The target is the UPF0225 protein PuT2_08565 from Alcaligenaceae, possibly a single domain of it.

Target sequence: MKKKKATEGCPCGGLPTGSSYDRCCAKYIDAGHIAPSAEHLMRSRYTAYTLARADYLRASWHSDTRPTELVLDAPDAPHGTRWLGLTVHTFREIDDTHAEVSFTARYREAGRAHRLTETSRFIKENGQWLYVDGIIENAV

Starting minibinder sequence: MKKRKSYKELVEFFVDELEDFIKELVEIEDEEKAYELFKEKVKELRKKYPEEMKQLRPQLEIIIGLKNFFRVLVKEYKKRKAKQ

This is the structural model for those sequences.
């Protein structure tokens, strides 16, 4: 039994907007394609959180900042985190190997709605974009 | 800029500093209840260990990081006890 049909809208909202999962983040998460930009990577990491794909998250995380272990709730866990959406605000390529993406992720945990607004840093190493860390900004 | 501790080093630091507290948390069967107690403890940690908590912000506030940090501390504590 597969919970997510390939033709459903991508959890990240799609790039371009409205793209299905199989035409968007699945290329990176399931098919192993290298994300062509930091924005594609950031969106795929959000989607990976919604799918509890800790393997993808760790593989796309810079080793200097990666948590020792990532223990995620299953997507359908009754008391787990429920992801509500993603809004990307800005995408900046600083140079060929450094980029930043600003976004807000919305989620529900323990019955309460939360917002995380972050400007994330990405570094390209050996042809692969990697998430480094971010700066938390106040929700607007 | 000061040298920052790695996530692993901060986990080890807090397992050492909070050993008795984590021992209490491990004995609680309901993870959500244990996590609520941990969240209250974090308020204390921000006051007592401001630099360490500041260094953890990238992992605590960006993703479901506080709950993950709680789980990693518990796991590291159990790992150390299993070696004894």

Nothing here rests on a binding experiment: every structure and every outcome is a computed prediction.

What happens with Ile64Val, in the binder's fourth helix? It is predicted to weaken binding, so the starting design remains the template, the best design so far and the one each candidate is built from and compared with. Ile64 rests against the target's Trp83, and valine, one carbon shorter, may reach that ring less well. This is only an inference, since the candidate cannot be placed reliably on the target.

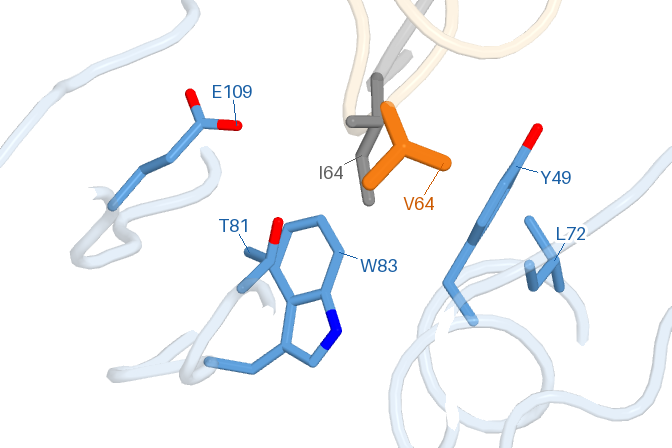
Ile64Val, with the old side chain in gray, the new one in orange, and target residues including Tyr49, Leu72 and Trp83 in blue. Throughout, dashed lines are the polar contacts of just the one model drawn; the description keeps to bonds found in a majority of the models.

How does Asn68Glu fare, one turn along the same helix? It is expected to hurt. Asn68 hydrogen-bonds to the backbone of the target's Glu69 and Val71 and lies against Leu70. An amide can both donate and accept hydrogen bonds, whereas charged glutamate only accepts them, which may be why no convincing complex emerges.

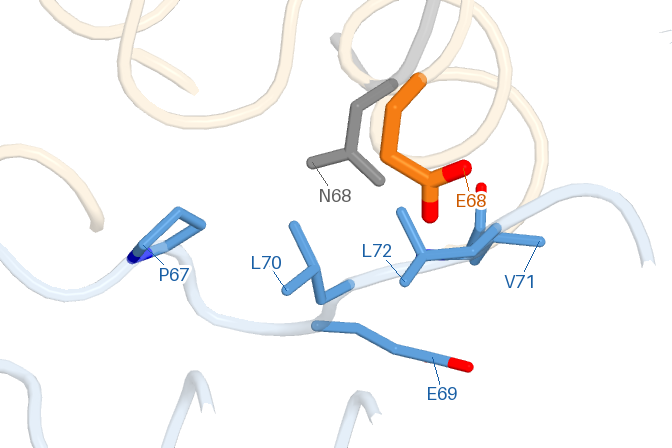
Asn68Glu, laid onto the template's pose beside target Glu69, Leu70 and Val71.

What about a pair, Glu36Arg + Arg71Tyr? This candidate is inferior by the score, and its position on the target is uncertain. Glu36, in helix 2, has no steady partner, while Arg71 forms a salt bridge with the target's Asp73, touches Val71 and hydrogen-bonds to its backbone. Tyrosine cannot supply that positive charge, a plausible cause, although the two substitutions are not tested separately.

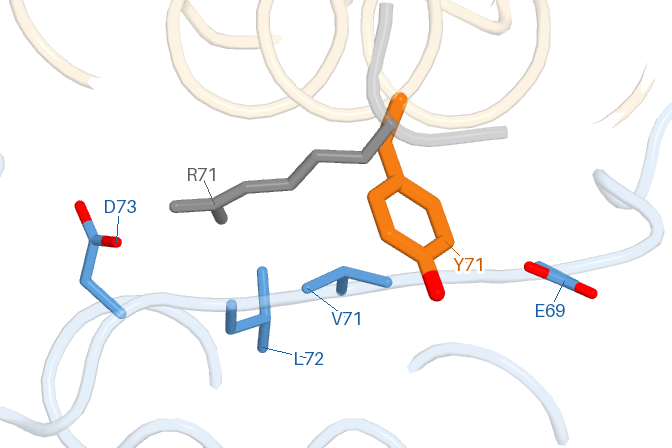
Arg71Tyr, with target Glu69, Val71, Leu72 and Asp73.

What does Lys39Tyr do in helix 2? Predicted binding weakens, and the binder no longer docks in a well-defined way. Lys39 makes no lasting contact with the target, so the contacts do not explain this result.

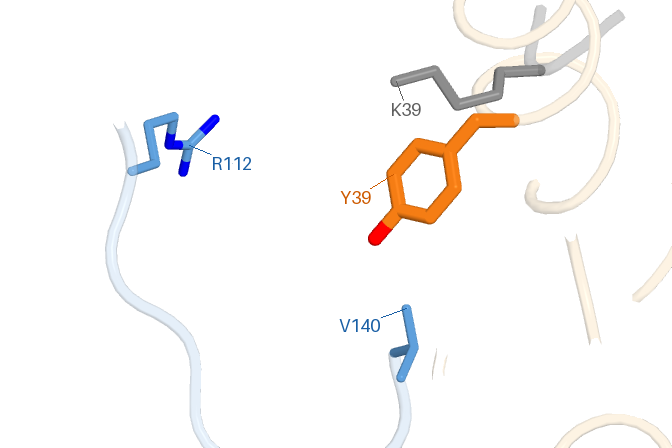
Lys39Tyr, with target Arg112 and Val140.

Suppose helix 3 trades a charge for a hydrocarbon, with Glu61Ile? The substitution is expected to hurt. Glu61 leans on the target's Ile136, which might seem a natural partner for another isoleucine, yet the resulting complex is uncertain. Perhaps glutamate's flexible stem and water-friendly tip suit this spot better than a branched, oily group.

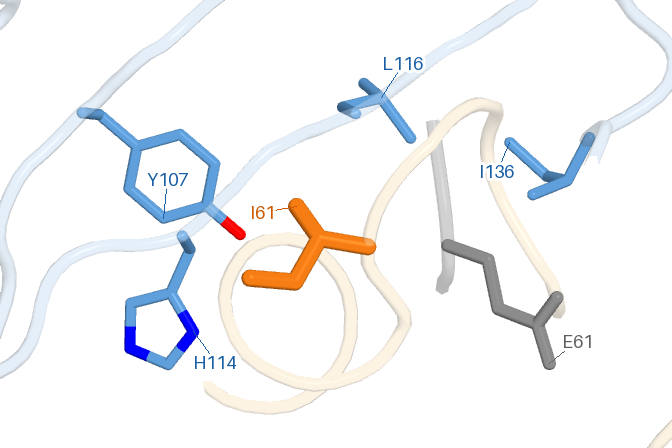
Glu61Ile, laid onto the template's pose near target Tyr107, Leu116 and Ile136.

And Gln59Tyr, in the same helix? Predicted binding is essentially unchanged, and the template keeps its glutamine. Gln59 hydrogen-bonds to the backbone of the target's Thr65; tyrosine bonds to the backbone of Asp64 instead and lies against Thr65 and Pro67. Elsewhere, binder Glu36 gains a salt bridge to target Arg112. One way of holding this loop seems about as good as the other, despite the added contacts.

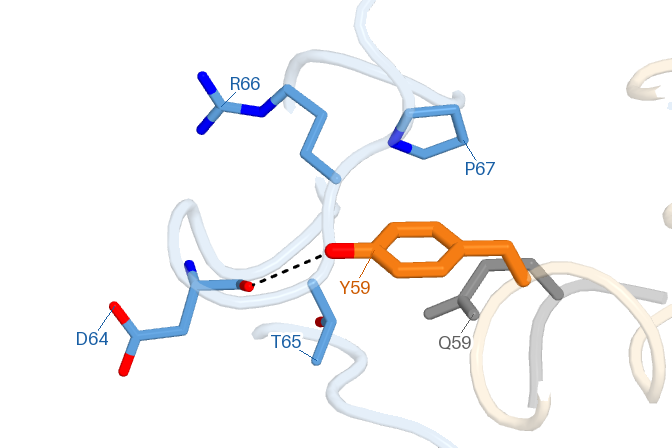
Gln59Tyr, with the target loop from Asp64 to Pro67.

What comes of Ile62Lys, in the loop joining helices 3 and 4? It is predicted to weaken binding. Ile62 only grazes the target's Leu116, Glu118, Tyr131 and Ile136. Lysine could in principle pair with that glutamate, but no trustworthy arrangement appears, and a charge may be costly among the other, largely nonpolar neighbors.

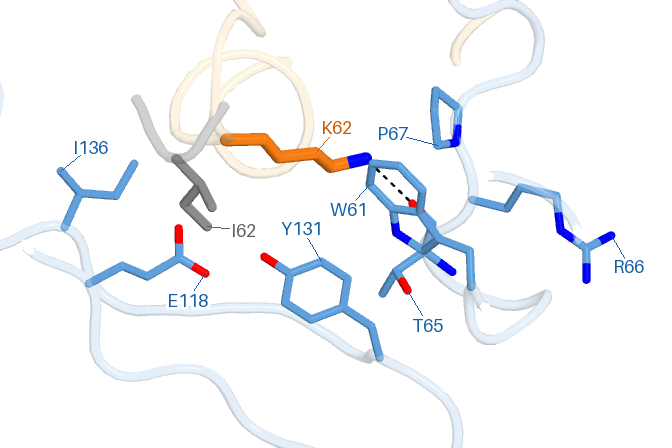
Ile62Lys, with target residues including Trp61, Glu118, Tyr131 and Ile136.

How do two threonines do, in Gln59Thr + Ile62Thr? Together they are expected to hurt. Threonine may be too short to reproduce Gln59's bond to the backbone of target Thr65, and it adds no reach at position 62, where contact is already faint. With no dependable model of the complex, and both changes made at once, neither can be singled out.

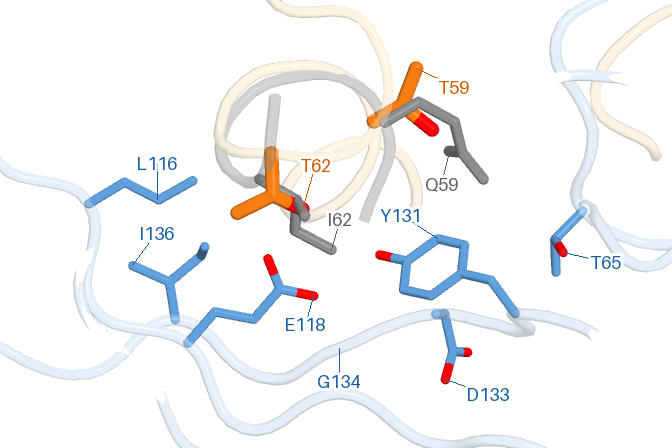
Gln59Thr + Ile62Thr, laid onto the template's pose near target Thr65, Leu116, Tyr131 and Ile136.

What if a charge in helix 3 is reversed, with Glu61Arg? By the score, the candidate is inferior. Glu61's contact with target Ile136 gives way to a complex too uncertain to interpret. Since isoleucine also loses here, the position may prefer glutamate's particular shape or charge, though no salt bridge points to a reason.

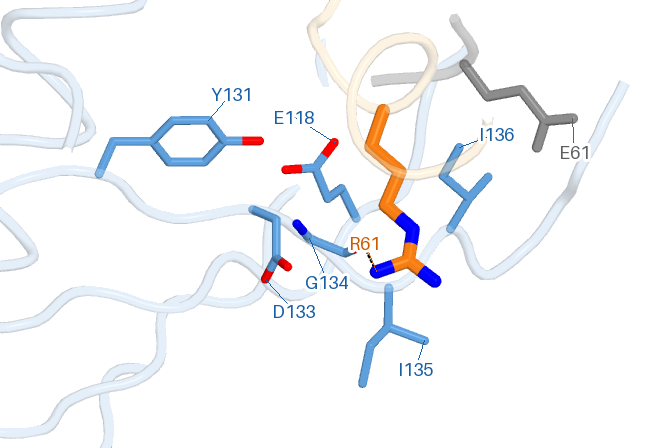
Glu61Arg, with target residues including Glu118, Asp133 and Ile136.

Over in helix 1, what is the effect of Tyr7Leu? It is predicted to weaken binding greatly. Tyr7 sits against the target's Pro67, and aromatic rings make favorable partners for proline. Leucine is hydrophobic but lacks that broad, flat face, which may explain why the binder finds no clear placement.

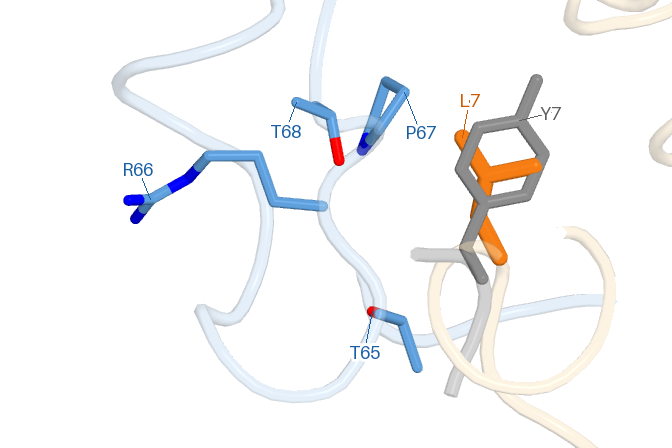
Tyr7Leu, with the target loop from Thr65 to Thr68.

Where does Lys75Glu, in helix 4, leave the design? Far inferior by the score, so the template is still the starting sequence. Lys75 lies along the target's Glu69 and forms a salt bridge with it. The candidate's geometry is unresolved, but swapping the charge would be expected to turn that attraction into repulsion.

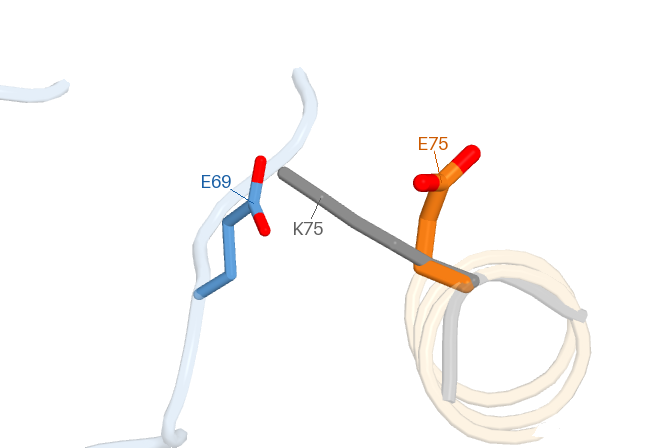
Lys75Glu, laid onto the template's pose beside target Glu69.

What happens in the binder's loop with Ile62His? It is predicted to strengthen binding greatly, and this candidate becomes the template. Where isoleucine merely brushes the surface, histidine hydrogen-bonds to the target's Tyr49 and nestles against Trp61 and Tyr131. A flat ring with polar nitrogens seems to suit this aromatic patch, and neither lysine nor threonine offers one. Farther away, binder Glu32 now touches target Ala110, and binder Val42 and Arg46 engage target Val140.

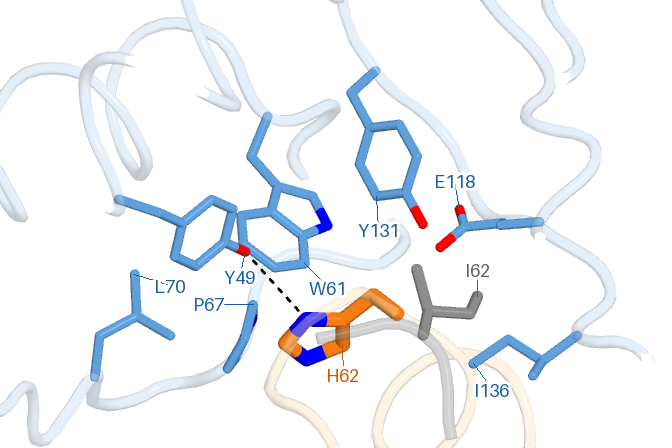
Ile62His, with target residues including Tyr49, Trp61 and Tyr131.

How does the new template respond to Gly65Asn, in helix 4? The substitution is expected to hurt badly. Gly65 has no steady target contact, and the asparagine version cannot be positioned with confidence. Lost contacts therefore explain nothing; possibly a side chain here takes up room that the helix needs to approach the target.

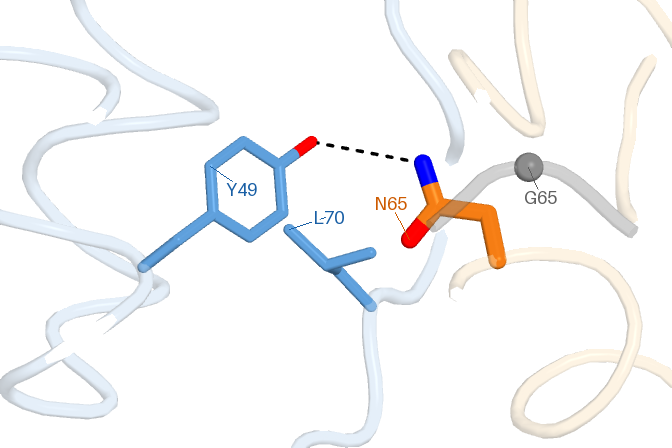
Gly65Asn, with target Tyr49 and Leu70.

And next door, Ile64Gln? This one is expected to help, and it joins His62 in the template. Ile64 has been touching the target's Tyr49, Leu72 and Trp83. Glutamine keeps the Trp83 contact and adds a hydrogen bond to Thr81, while the backbone of binder Ile63 gains one to target Tyr49. Taken with the earlier loss for valine, this suggests that the site rewards reach and can use a polar tip.

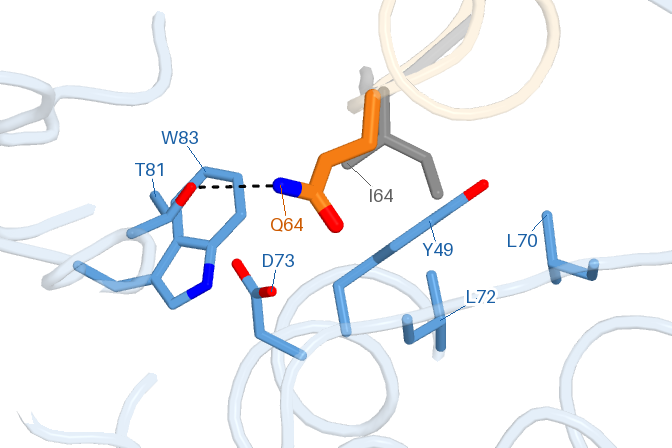
Ile64Gln, with target residues including Tyr49, Leu72, Thr81 and Trp83.

What follows from Tyr35Asn, in helix 2? Predicted binding weakens sharply. Tyr35 rests on the target's Glu109, whereas the smaller asparagine finds no steady partner. The binder shifts, losing the contacts of its Glu32 with target Ala110 and its Val42 with target Val140, although its Tyr7 gains contact with target Arg66 and Pro67. The ring at position 35 may help brace this template's orientation.

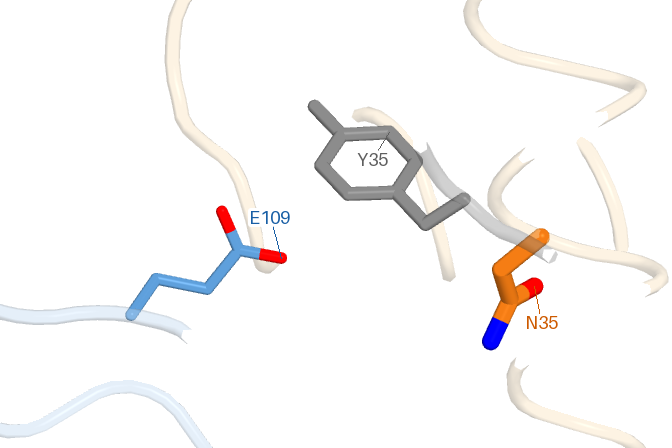
Tyr35Asn, with target Glu109.

What about Pro58Ser, in helix 3? It is far inferior by the score and is not kept. Both proline and serine touch the target's Thr65, so the local contact does not account for the difference. The cost may lie elsewhere: despite some new contacts, binder Arg57 loses its hydrogen bond to the backbone of target Gly134, binder Tyr35 leaves target Glu109, and binder Glu32 comes close to that same negative charge.

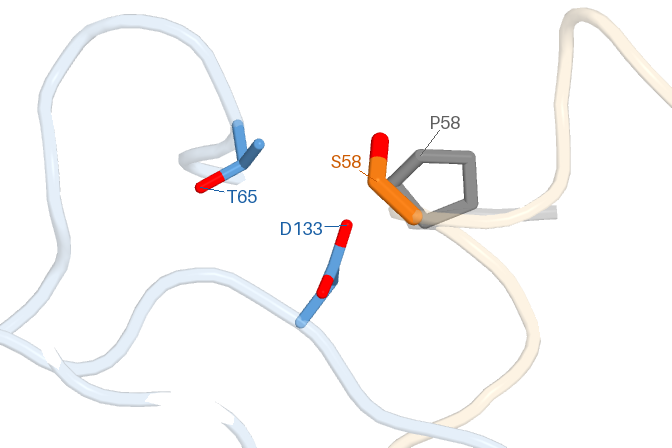
Pro58Ser, with target Thr65 and Asp133.

How does Gly65Asn + Lys79Glu fare, with both substitutions in helix 4? The pair is predicted to weaken binding markedly. Neither original residue has a steady hold on the target, and the candidate yields no reliable complex to inspect. Gly65Asn alone was very costly on the previous template, so it may suffice to explain the loss; the effect of Lys79Glu is unknown.

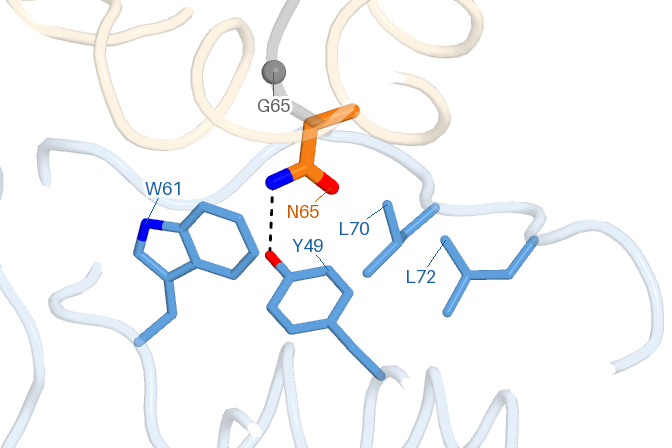
Gly65Asn, with target Tyr49, Trp61, Leu70 and Leu72.

What comes of Pro58Ser + Ile63Pro, on either side of the binder's loop? This candidate is superior by the score, and both substitutions enter the template. The binder shifts, and position 58 leaves the target's Thr65 for Gly134, where serine hydrogen-bonds to the backbone. Ile63 had touched target Tyr46, Tyr49, Trp83 and Phe103, with a backbone hydrogen bond to Tyr49; Pro63 lies against Trp83 and Tyr107. Binder Arg4 gains a salt bridge to target Asp133, though it also nears the like-charged Arg121, and binder Tyr35 lets go of target Glu109.

Since Pro58Ser alone does so poorly on the same template, adding Pro63 is what reverses the outcome. Proline is well tolerated at the start of a helix, and may set helix 4 in a way that gives serine a useful partner. Whether Pro63 would help without Ser58 is untested.

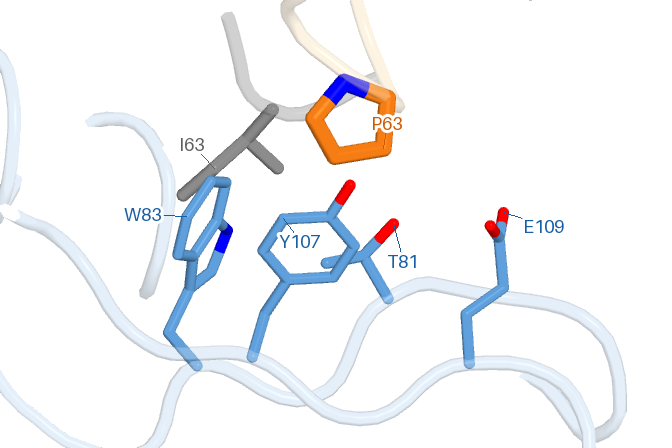
Ile63Pro, with the old binder laid onto the new pose beside target Thr81, Trp83, Tyr107 and Glu109.

That candidate is the best overall. It carries Pro58Ser + Ile62His + Ile63Pro + Ile64Gln, is far superior to the starting design by the score, and has a confidently predicted interface.

Final sequence: MKKRKSYKELVEFFVDELEDFIKELVEIEDEEKAYELFKEKVKELRKKYPEEMKQLRSQLEHPQGLKNFFRVLVKEYKKRKAKQ

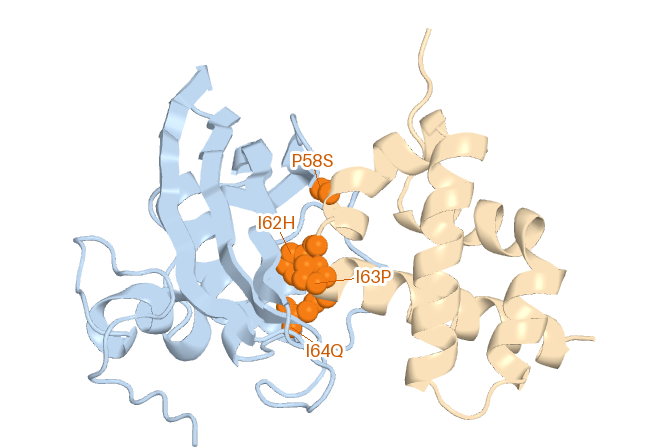
The whole final complex, with the target in pale blue, the binder in pale orange and the side chains that differ from the start as orange spheres.

So what does this target want from a binder? The predictions favor rings and neutral polar groups where the binder's loop enters helix 4. His62, the source of the one large gain, ends up against target Tyr49, Trp83 and Leu116. Pro63 meets target Trp83 and Tyr107, and Gln64 reaches Tyr49, Leu72 and Thr81, now hydrogen-bonding to Trp83.

Along helix 4, they favor an amide at binder position 68 to bond with the target's loop backbone, and positive charges facing that loop's acids: Lys67 and Arg71 for target Asp73, and Lys75 for target Glu69. Around this core, they favor an aromatic ring at position 7 against target Pro67, glutamate at 61 beside target Ile136, and a side chain at 59 long enough to hydrogen-bond to the backbone around target Thr65. Serine at 58 is favored only in company with Pro63.

They argue against acids at binder positions 68 and 75, a shorter side chain at 64, lysine at 62, leucine at 7, isoleucine or arginine at 61, and asparagine in place of Gly65. They also counsel care in helix 2, where Lys39Tyr and Tyr35Asn each weaken predicted binding in earlier templates, although neither position holds the target in the final complex.